Nanobody substitutions against a core-binding domain

The target is a core-binding (CB) domain-containing protein: MGIRKRKLTESMKLIVACYSRDQWQQLLATADDSKDLESTWEEWRENVDMWIATLKSAGADITEVSIDVDDFIEYCRIHNLPNNAETRSEYVTRIIRESA

The starting nanobody, numbered sequentially along its chain, is: EVQLVESGGGLVQAGGSLGLSCSASGLLSRSDSMGWYRQAPGKQREFVARITRDGSTNYADTVKGRFTISRDNAKNTVYLQMNSLKPEDTAVYYCSSLLNNAFRYWGQGTLVTVSS

Modelled complex:
Amino acid sequence: MGIRKRKLTESMKLIVACYSRDQWQQLLATADDSKDLESTWEEWRENVDMWIATLKSAGADITEVSIDVDDFIEYCRIHNLPNNAETRSEYVTRIIRESA
Amino acid sequence: EVQLVESGGGLVQAGGSLGLSCSASGLLSRSDSMGWYRQAPGKQREFVARITRDGSTNYADTVKGRFTISRDNAKNTVYLQMNSLKPEDTAVYYCSSLLNNAFRYWGQGTLVTVSS
């Protein structure tokens, strides 16, 4: 398949939000989907690290983006968006564009 | 191997129709949701349409009634049918997927141009 010669340049760039312990606790207290989130930072960190390893072994390029949960909450308020995984993942894409 | 492959972009006259497709392979075939965003020159990327693994759909207000998102589970492909196209629909359309409710992947984009 000719597709393989372009894999790295057309790349499987995946973006994932990253949290400190304090940010994770704040997210759990404020998210609309908090019951679906890991109850501790340690559980979240272990799960996301397992996924990163799996995705890297499959050829993915992973970008971790630290977010400030207060800033994210304000973003949700201004744009009238739910505080959920879809919004958080879209939000961190904006951060990457602005940090160039 | 993990990929999103977009196709179907092109030039179309106002009032016309165009179909986009996006094929997911590898782990992306198991995404929790897939959808489309678009970015016109000088504007921010905006949400267009999304379909979840359970088949639920969501649309931006600007495209409701004109665009339809659908999926073919056997082909791991998501489609965006765009009808009644307007010049303001001109943009690069990006396929995007959300894996494990955490990892967002963006396709390379396909240009749609709607001429008046």

All structures and effects on binding here are a model's predictions, and none has been measured.

1. Problem: With the starting nanobody as the baseline, what do L99V and N100M in its CDR3 loop do? Solution: Computed binding goes down sharply. Binder Leu99 and Asn100 normally rest against target Trp51, with Leu99 also reaching target Leu55. The variant has no reliable pose, so its contacts cannot explain the drop.

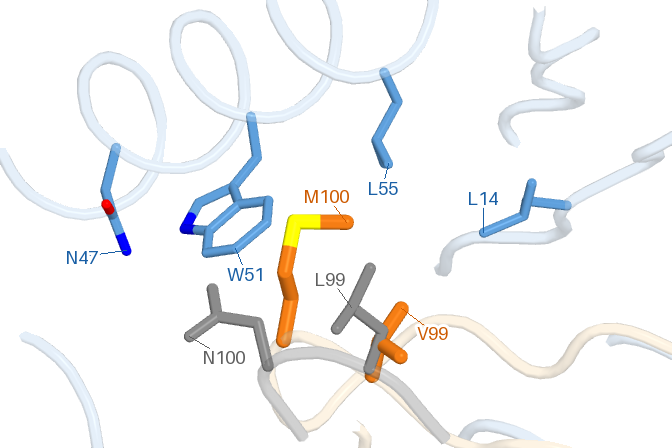
L99V and N100M overlaid on the baseline pose near target Trp51 and Leu55, with old side chains gray, new ones orange and target residues blue. These views use one predicted model apiece and draw its polar contacts as dashes; some don't hold up in repeat predictions, and the text doesn't count them.

2. Problem: How do the CDR3 substitutions N101Y, R104N and Y105V fare? Solution: They are predicted to destabilize the complex greatly. Binder Tyr101 adds contact with target Asp36, but neutral Asn104 gives up arginine's salt bridge to target Glu86 and hydrogen bonds to Ile15 and Ser89. Binder Val105 only grazes target Met12 and Leu14. These losses probably outweigh the gain.

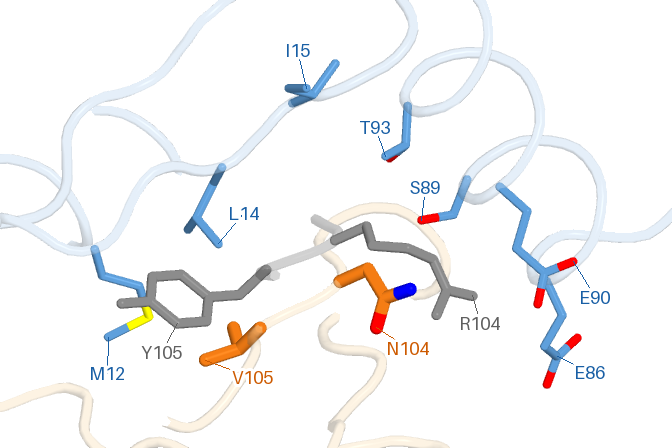
R104N and Y105V near target Met12, Leu14, Glu86 and Ser89.

3. Problem: What follows from N101L with Y105K? Solution: Computed binding falls steeply. In the baseline, binder Asn101 touches target Ala85, and Tyr105 lies along target Met12, Lys13 and Leu14. A charged lysine may suit that largely nonpolar patch poorly, but no dependable pose emerges to check this.

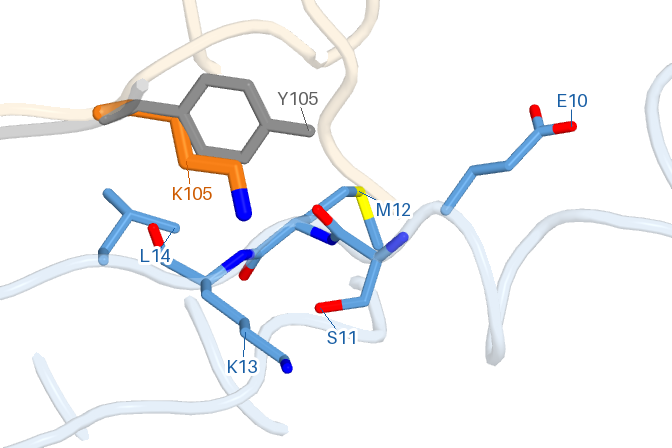
Y105K overlaid on the baseline pose near target Met12, Lys13 and Leu14.

4. Problem: What does Y105M do alone? Solution: Computed binding goes up, and this design becomes the baseline. Binder Met105 leaves target Lys13 but keeps Met12 and Leu14, whose greasy side chains plausibly suit a flexible, nonpolar partner. Binder framework residue Arg45 also gains a backbone hydrogen bond to target Arg94.

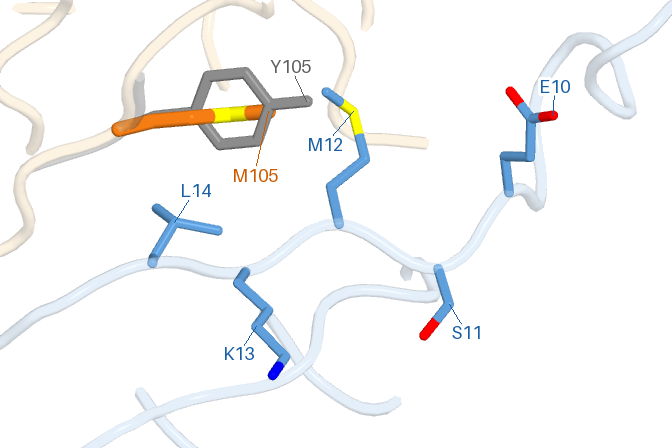
Y105M near target Met12, Lys13 and Leu14.

5. Problem: How does the complex respond to N100E? Solution: Computed binding holds about level, and the baseline stays. Binder Glu100 rests on target Trp51 as asparagine does, and its charge finds no partner.

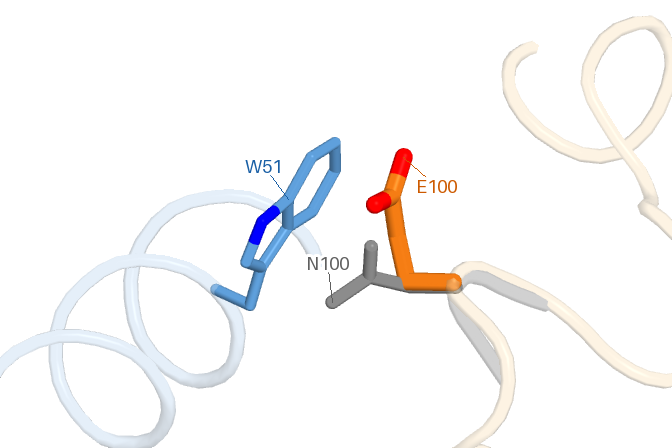
N100E beside target Trp51.

6. Problem: What is the effect of L98T, F103I and R104I in CDR3? Solution: The complex is predicted to be strongly destabilized, and the pose shifts. Binder Thr98 loses leucine's packing against target Ala85 and Glu86. Binder Ile103 retains target Leu14, Val16, Trp51 and Leu55 but misses Val48 and Ile52, suggesting that it underfills this hydrophobic pocket. Binder Ile104 cannot form the salt bridge to target Glu86. Any of these could contribute.

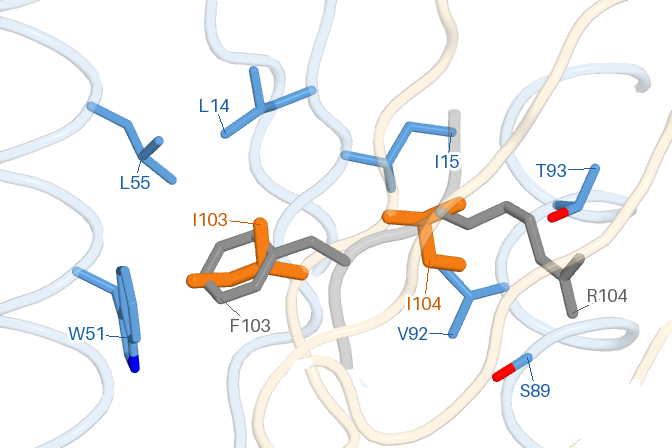
F103I and R104I near target Leu14, Trp51, Leu55 and Ser89.

7. Problem: What happens when R30S in CDR1 accompanies M105Y? Solution: Computed binding goes down. Neither residue at binder position 30 holds a steady target contact. Binder Tyr105 keeps target Leu14 but loses Met12, and binder Arg45 loses its bond to target Arg94. Undoing the methionine substitution is the likelier cause.

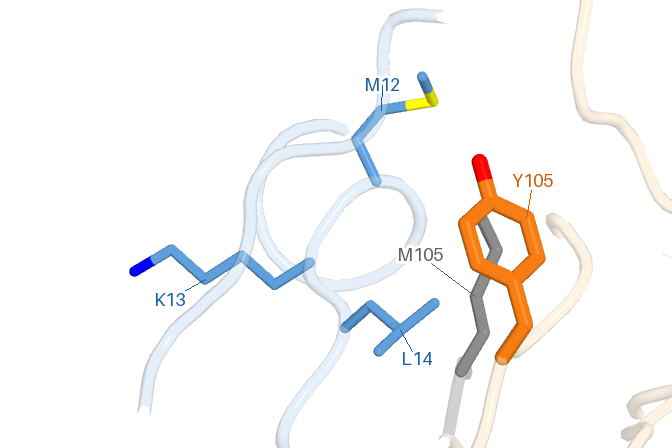
M105Y near target Met12, Lys13 and Leu14.

8. Problem: How does N100F perform? Solution: This single substitution is predicted to destabilize the complex severely. An aromatic ring could in principle stack on target Trp51, where binder Asn100 sits, yet the model settles on no trustworthy pose. Excess bulk is one possible reason.

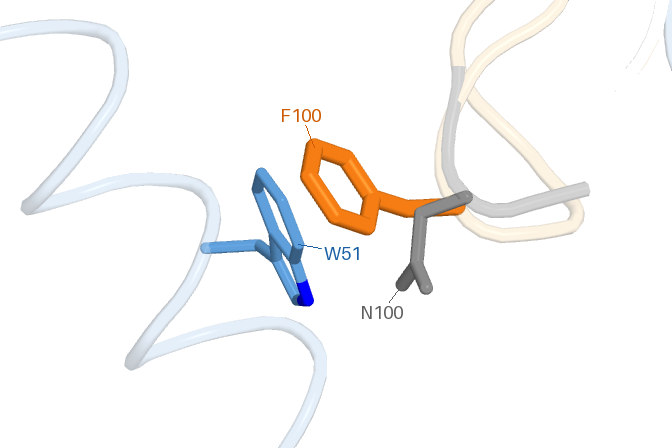
N100F overlaid on the baseline pose beside target Trp51.

9. Problem: What comes of combining R30S and S33K in CDR1 with R104I? Solution: Down goes computed binding. Binder position 30 still has no steady contact, and Lys33 loses serine's hydrogen bond to target Glu86 without forming a salt bridge. Binder Ile104 packs against target Ile15 and Ser89 but also abandons Glu86. Leaving this carboxylate short of partners probably hurts.

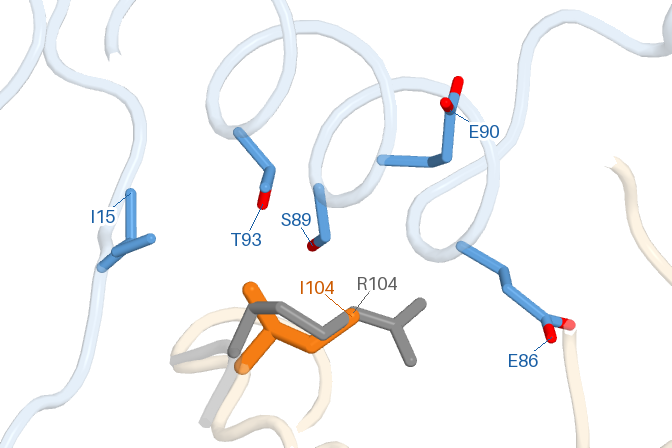
R104I near target Ile15, Glu86 and Ser89.

10. Problem: What do N101R and A102F do in CDR3? Solution: The pair is predicted to stabilize the complex, and both substitutions join the baseline. Binder Arg101 forms a salt bridge with target Glu38 and a hydrogen bond to the Asp36 backbone. Where binder Ala102 hardly reaches the target, Phe102 nestles against target Trp24, Leu37, Glu38, Trp44 and Val48. The charge pairing and the ring's fit in a mostly hydrophobic pocket may both help.

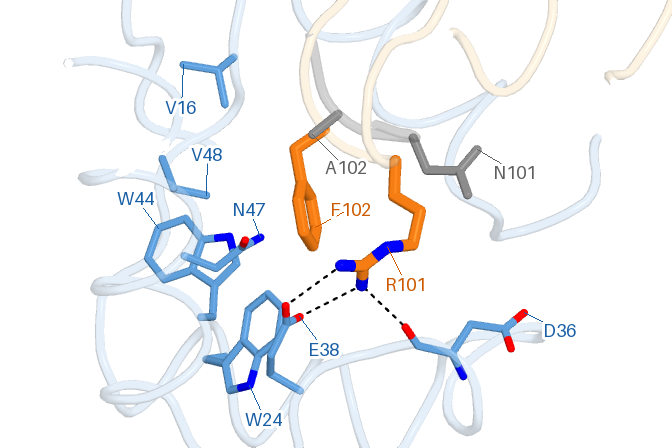
N101R and A102F near target Trp24, Asp36, Glu38, Trp44 and Val48.

11. Problem: Where do R101K, F102A and M105Y lead? Solution: Computed binding goes down. Binder Lys101 keeps the positive charge but not the bonds to target Asp36 and Glu38, while Ala102 vacates the pocket at target Trp44. Binder Tyr105 adds hydrogen bonds to the backbone of target Ser11 and Met12, apparently too little to compensate.

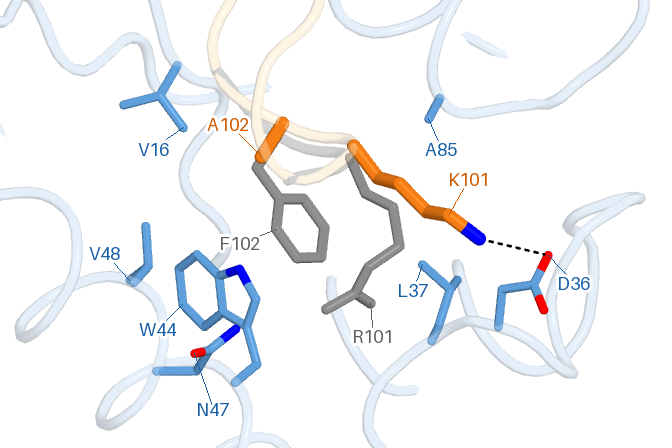
R101K and F102A near target Asp36, Leu37, Trp44 and Val48.

12. Problem: How do R30S, F102N and M105Y compare with the baseline? Solution: They are predicted to destabilize the complex. Binder Arg30 touches target Trp51 in this baseline, and serine loses that contact. Binder Asn102 hydrogen-bonds to target Trp44 and retains Val48 but leaves Trp24, Leu37 and Glu38, so a small polar group seems a poor replacement for the ring. Binder Tyr105 trades target Met12 for Lys13.

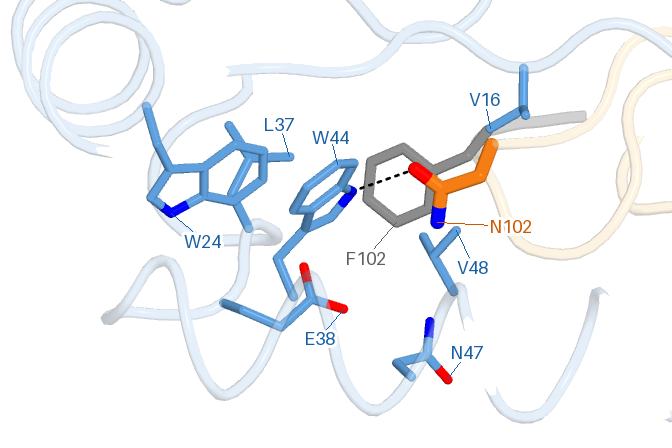
F102N near target Trp24, Leu37, Trp44 and Val48.

13. Problem: What does N100E do on the present baseline? Solution: Computed binding is essentially unchanged, so binder Asn100 stays. Glutamate again simply lies against target Trp51, suggesting that this site tolerates a negative charge without rewarding it.

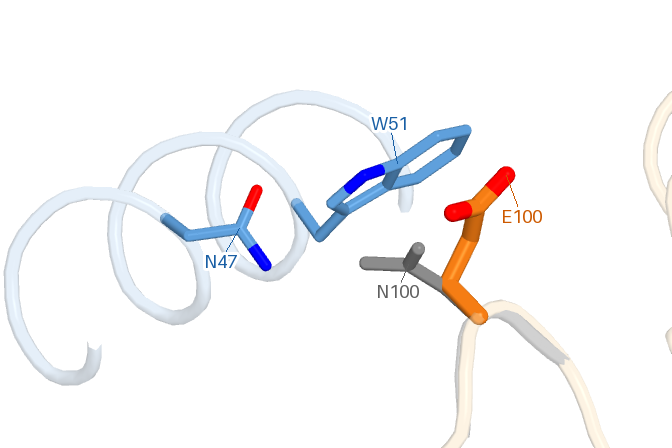
N100E near target Asn47 and Trp51.

14. Problem: What results from S31A in CDR1, N58E in CDR2 and M105F? Solution: Computed binding goes up, and all three substitutions enter the baseline. Binder positions 31 and 58 make no steady target contact before or after. Binder Phe105 keeps target Met12 and Leu14 and adds Leu55, a plausible fit for a nonpolar ring. Binder Arg45 gains a salt bridge to target Glu90 and a hydrogen bond to Thr93, though it nears the like-charged Arg94. Meanwhile, binder Leu99 leaves target Leu55, and Arg104 loses its bonds to the backbone of target Ile15 and Glu86. No one substitution can be credited.

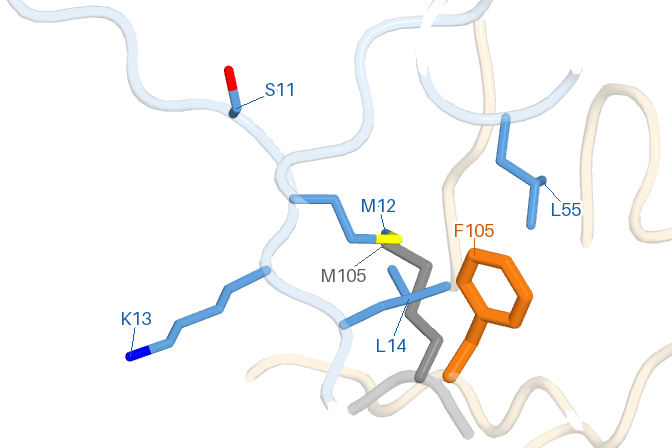
M105F near target Met12, Leu14 and Leu55.

15. Problem: What happens with N100A and F103L? Solution: Predicted destabilization is the result. Binder Ala100 still touches target Trp51, but Leu103 holds only target Trp51 and Leu55, giving up Leu14, Val16, Val48 and Ile52. Like isoleucine, leucine seems too small here. Binder Arg101 also loses its salt bridge to target Glu38.

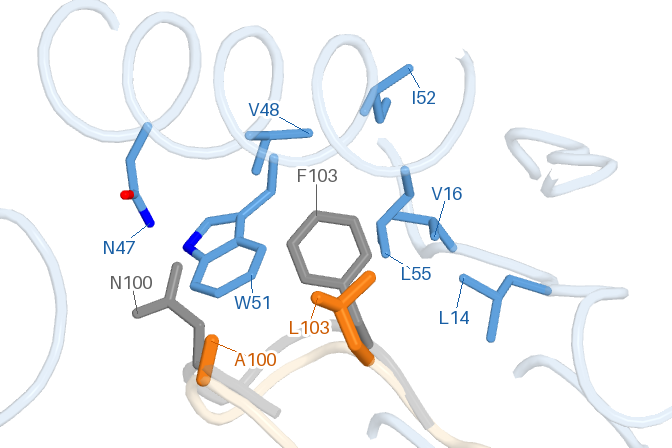
N100A and F103L near target Leu14, Val16, Val48, Trp51, Ile52 and Leu55.

16. Problem: How does the design fare with R101Q and R104K? Solution: Computed binding goes down a long way. Binder Gln101 keeps the bond to the target Asp36 backbone but cannot form a salt bridge with Glu38. Binder Lys104 still pairs with target Glu86, yet loses the hydrogen bond to Ser89 and packing against Glu90. Binder Arg45 also loses its bonds to target Thr93 and Arg94. Arginine's broad, charged tip may matter at either substituted position.

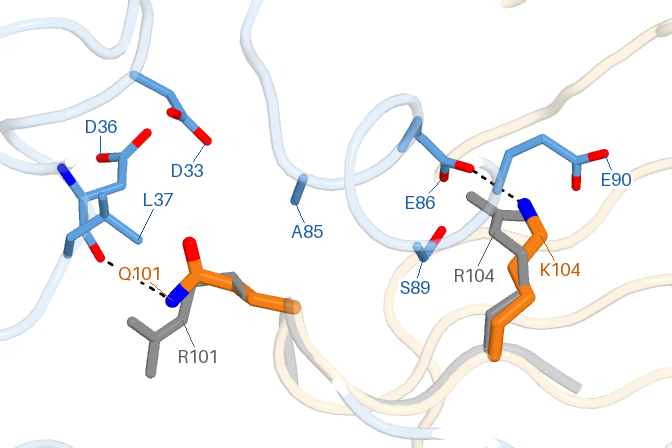
R101Q and R104K near target Asp36, Glu86, Ser89 and Glu90.

17. Problem: What do N100R, R101N and F105Y do together? Solution: The trio is predicted to destabilize the complex heavily. It puts a long, charged side chain where binder Asn100 meets target Trp51, removes the partner of target Glu38, and adds a hydroxyl to the ring beside target Leu14. With no credible pose, these effects cannot be separated.

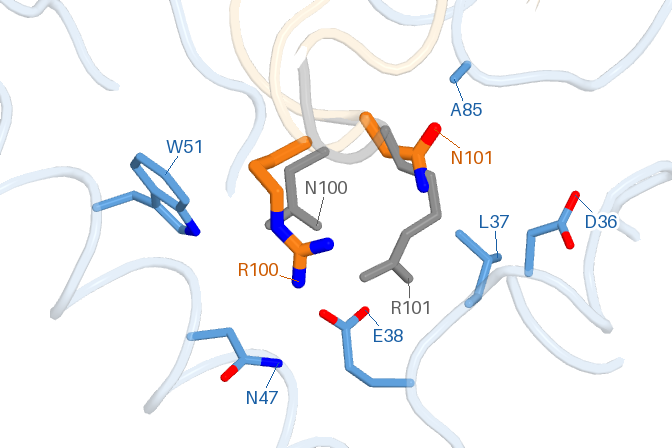
N100R and R101N overlaid on the baseline pose near target Asp36, Glu38 and Trp51.

18. Problem: What is the outcome of F102S with F105Y? Solution: Computed binding drops sharply. Binder Ser102 leaves target Trp24, Leu37, Trp44 and Val48, probably emptying the pocket as alanine does. Binder Tyr105 exchanges target Leu55 for Lys13, and Arg45 loses its bonds to target Glu90 and Thr93. Binder Arg104 regains its bonds to the target backbone, evidently without making up the difference.

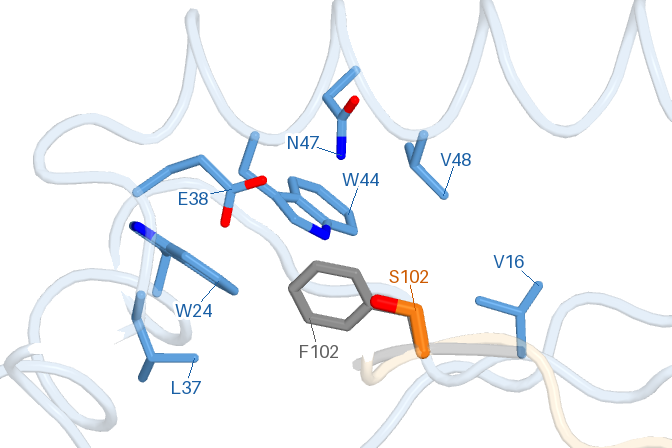
F102S near target Trp24, Leu37, Trp44 and Val48.

Design 14 is the best overall, with a confidently modelled interface and computed binding far above the start. It carries S31A, N58E, N101R, A102F and Y105F: EVQLVESGGGLVQAGGSLGLSCSASGLLSRADSMGWYRQAPGKQREFVARITRDGSTEYADTVKGRFTISRDNAKNTVYLQMNSLKPEDTAVYYCSSLLNRFFRFWGQGTLVTVSS

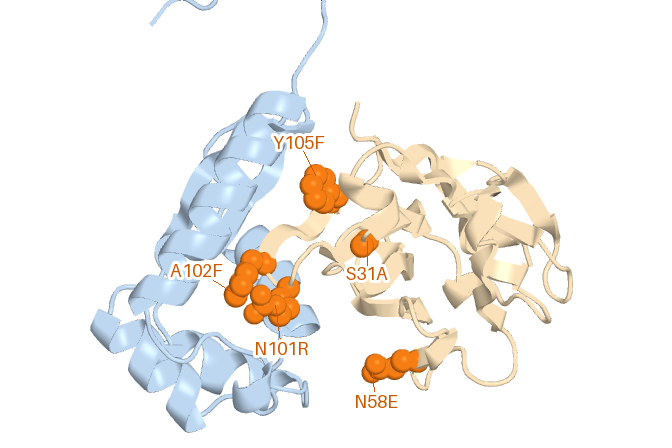
The final complex, with the target pale blue, the binder pale orange and side chains that differ from the start as orange spheres.

The predictions favor a CDR3 that covers three hydrophobic patches on this target. Binder Phe102 fills the pocket at target Trp24, Leu37, Trp44 and Val48, while Phe103 spans target Leu14, Val16, Val48, Trp51, Ile52 and Leu55. Binder position 105 prefers a sizeable nonpolar side chain, methionine or phenylalanine, against target Met12 and Leu14.

Around these patches, the predictions favor partners for the target's glutamates: binder Arg101 for Glu38, binder Arg104, Arg50 and Ser33 for Glu86, and binder Arg45 for Glu90. Binder Leu98, Leu99, Tyr37 and Trp106 supply further packing.

They disfavor phenylalanine at binder position 100, where asparagine or glutamate suffices. Designs that shrink binder Phe102 or Phe103, replace Arg101 or Arg104 even with lysine, or return position 105 to tyrosine also lose computed binding, although each of those changes comes alongside other substitutions.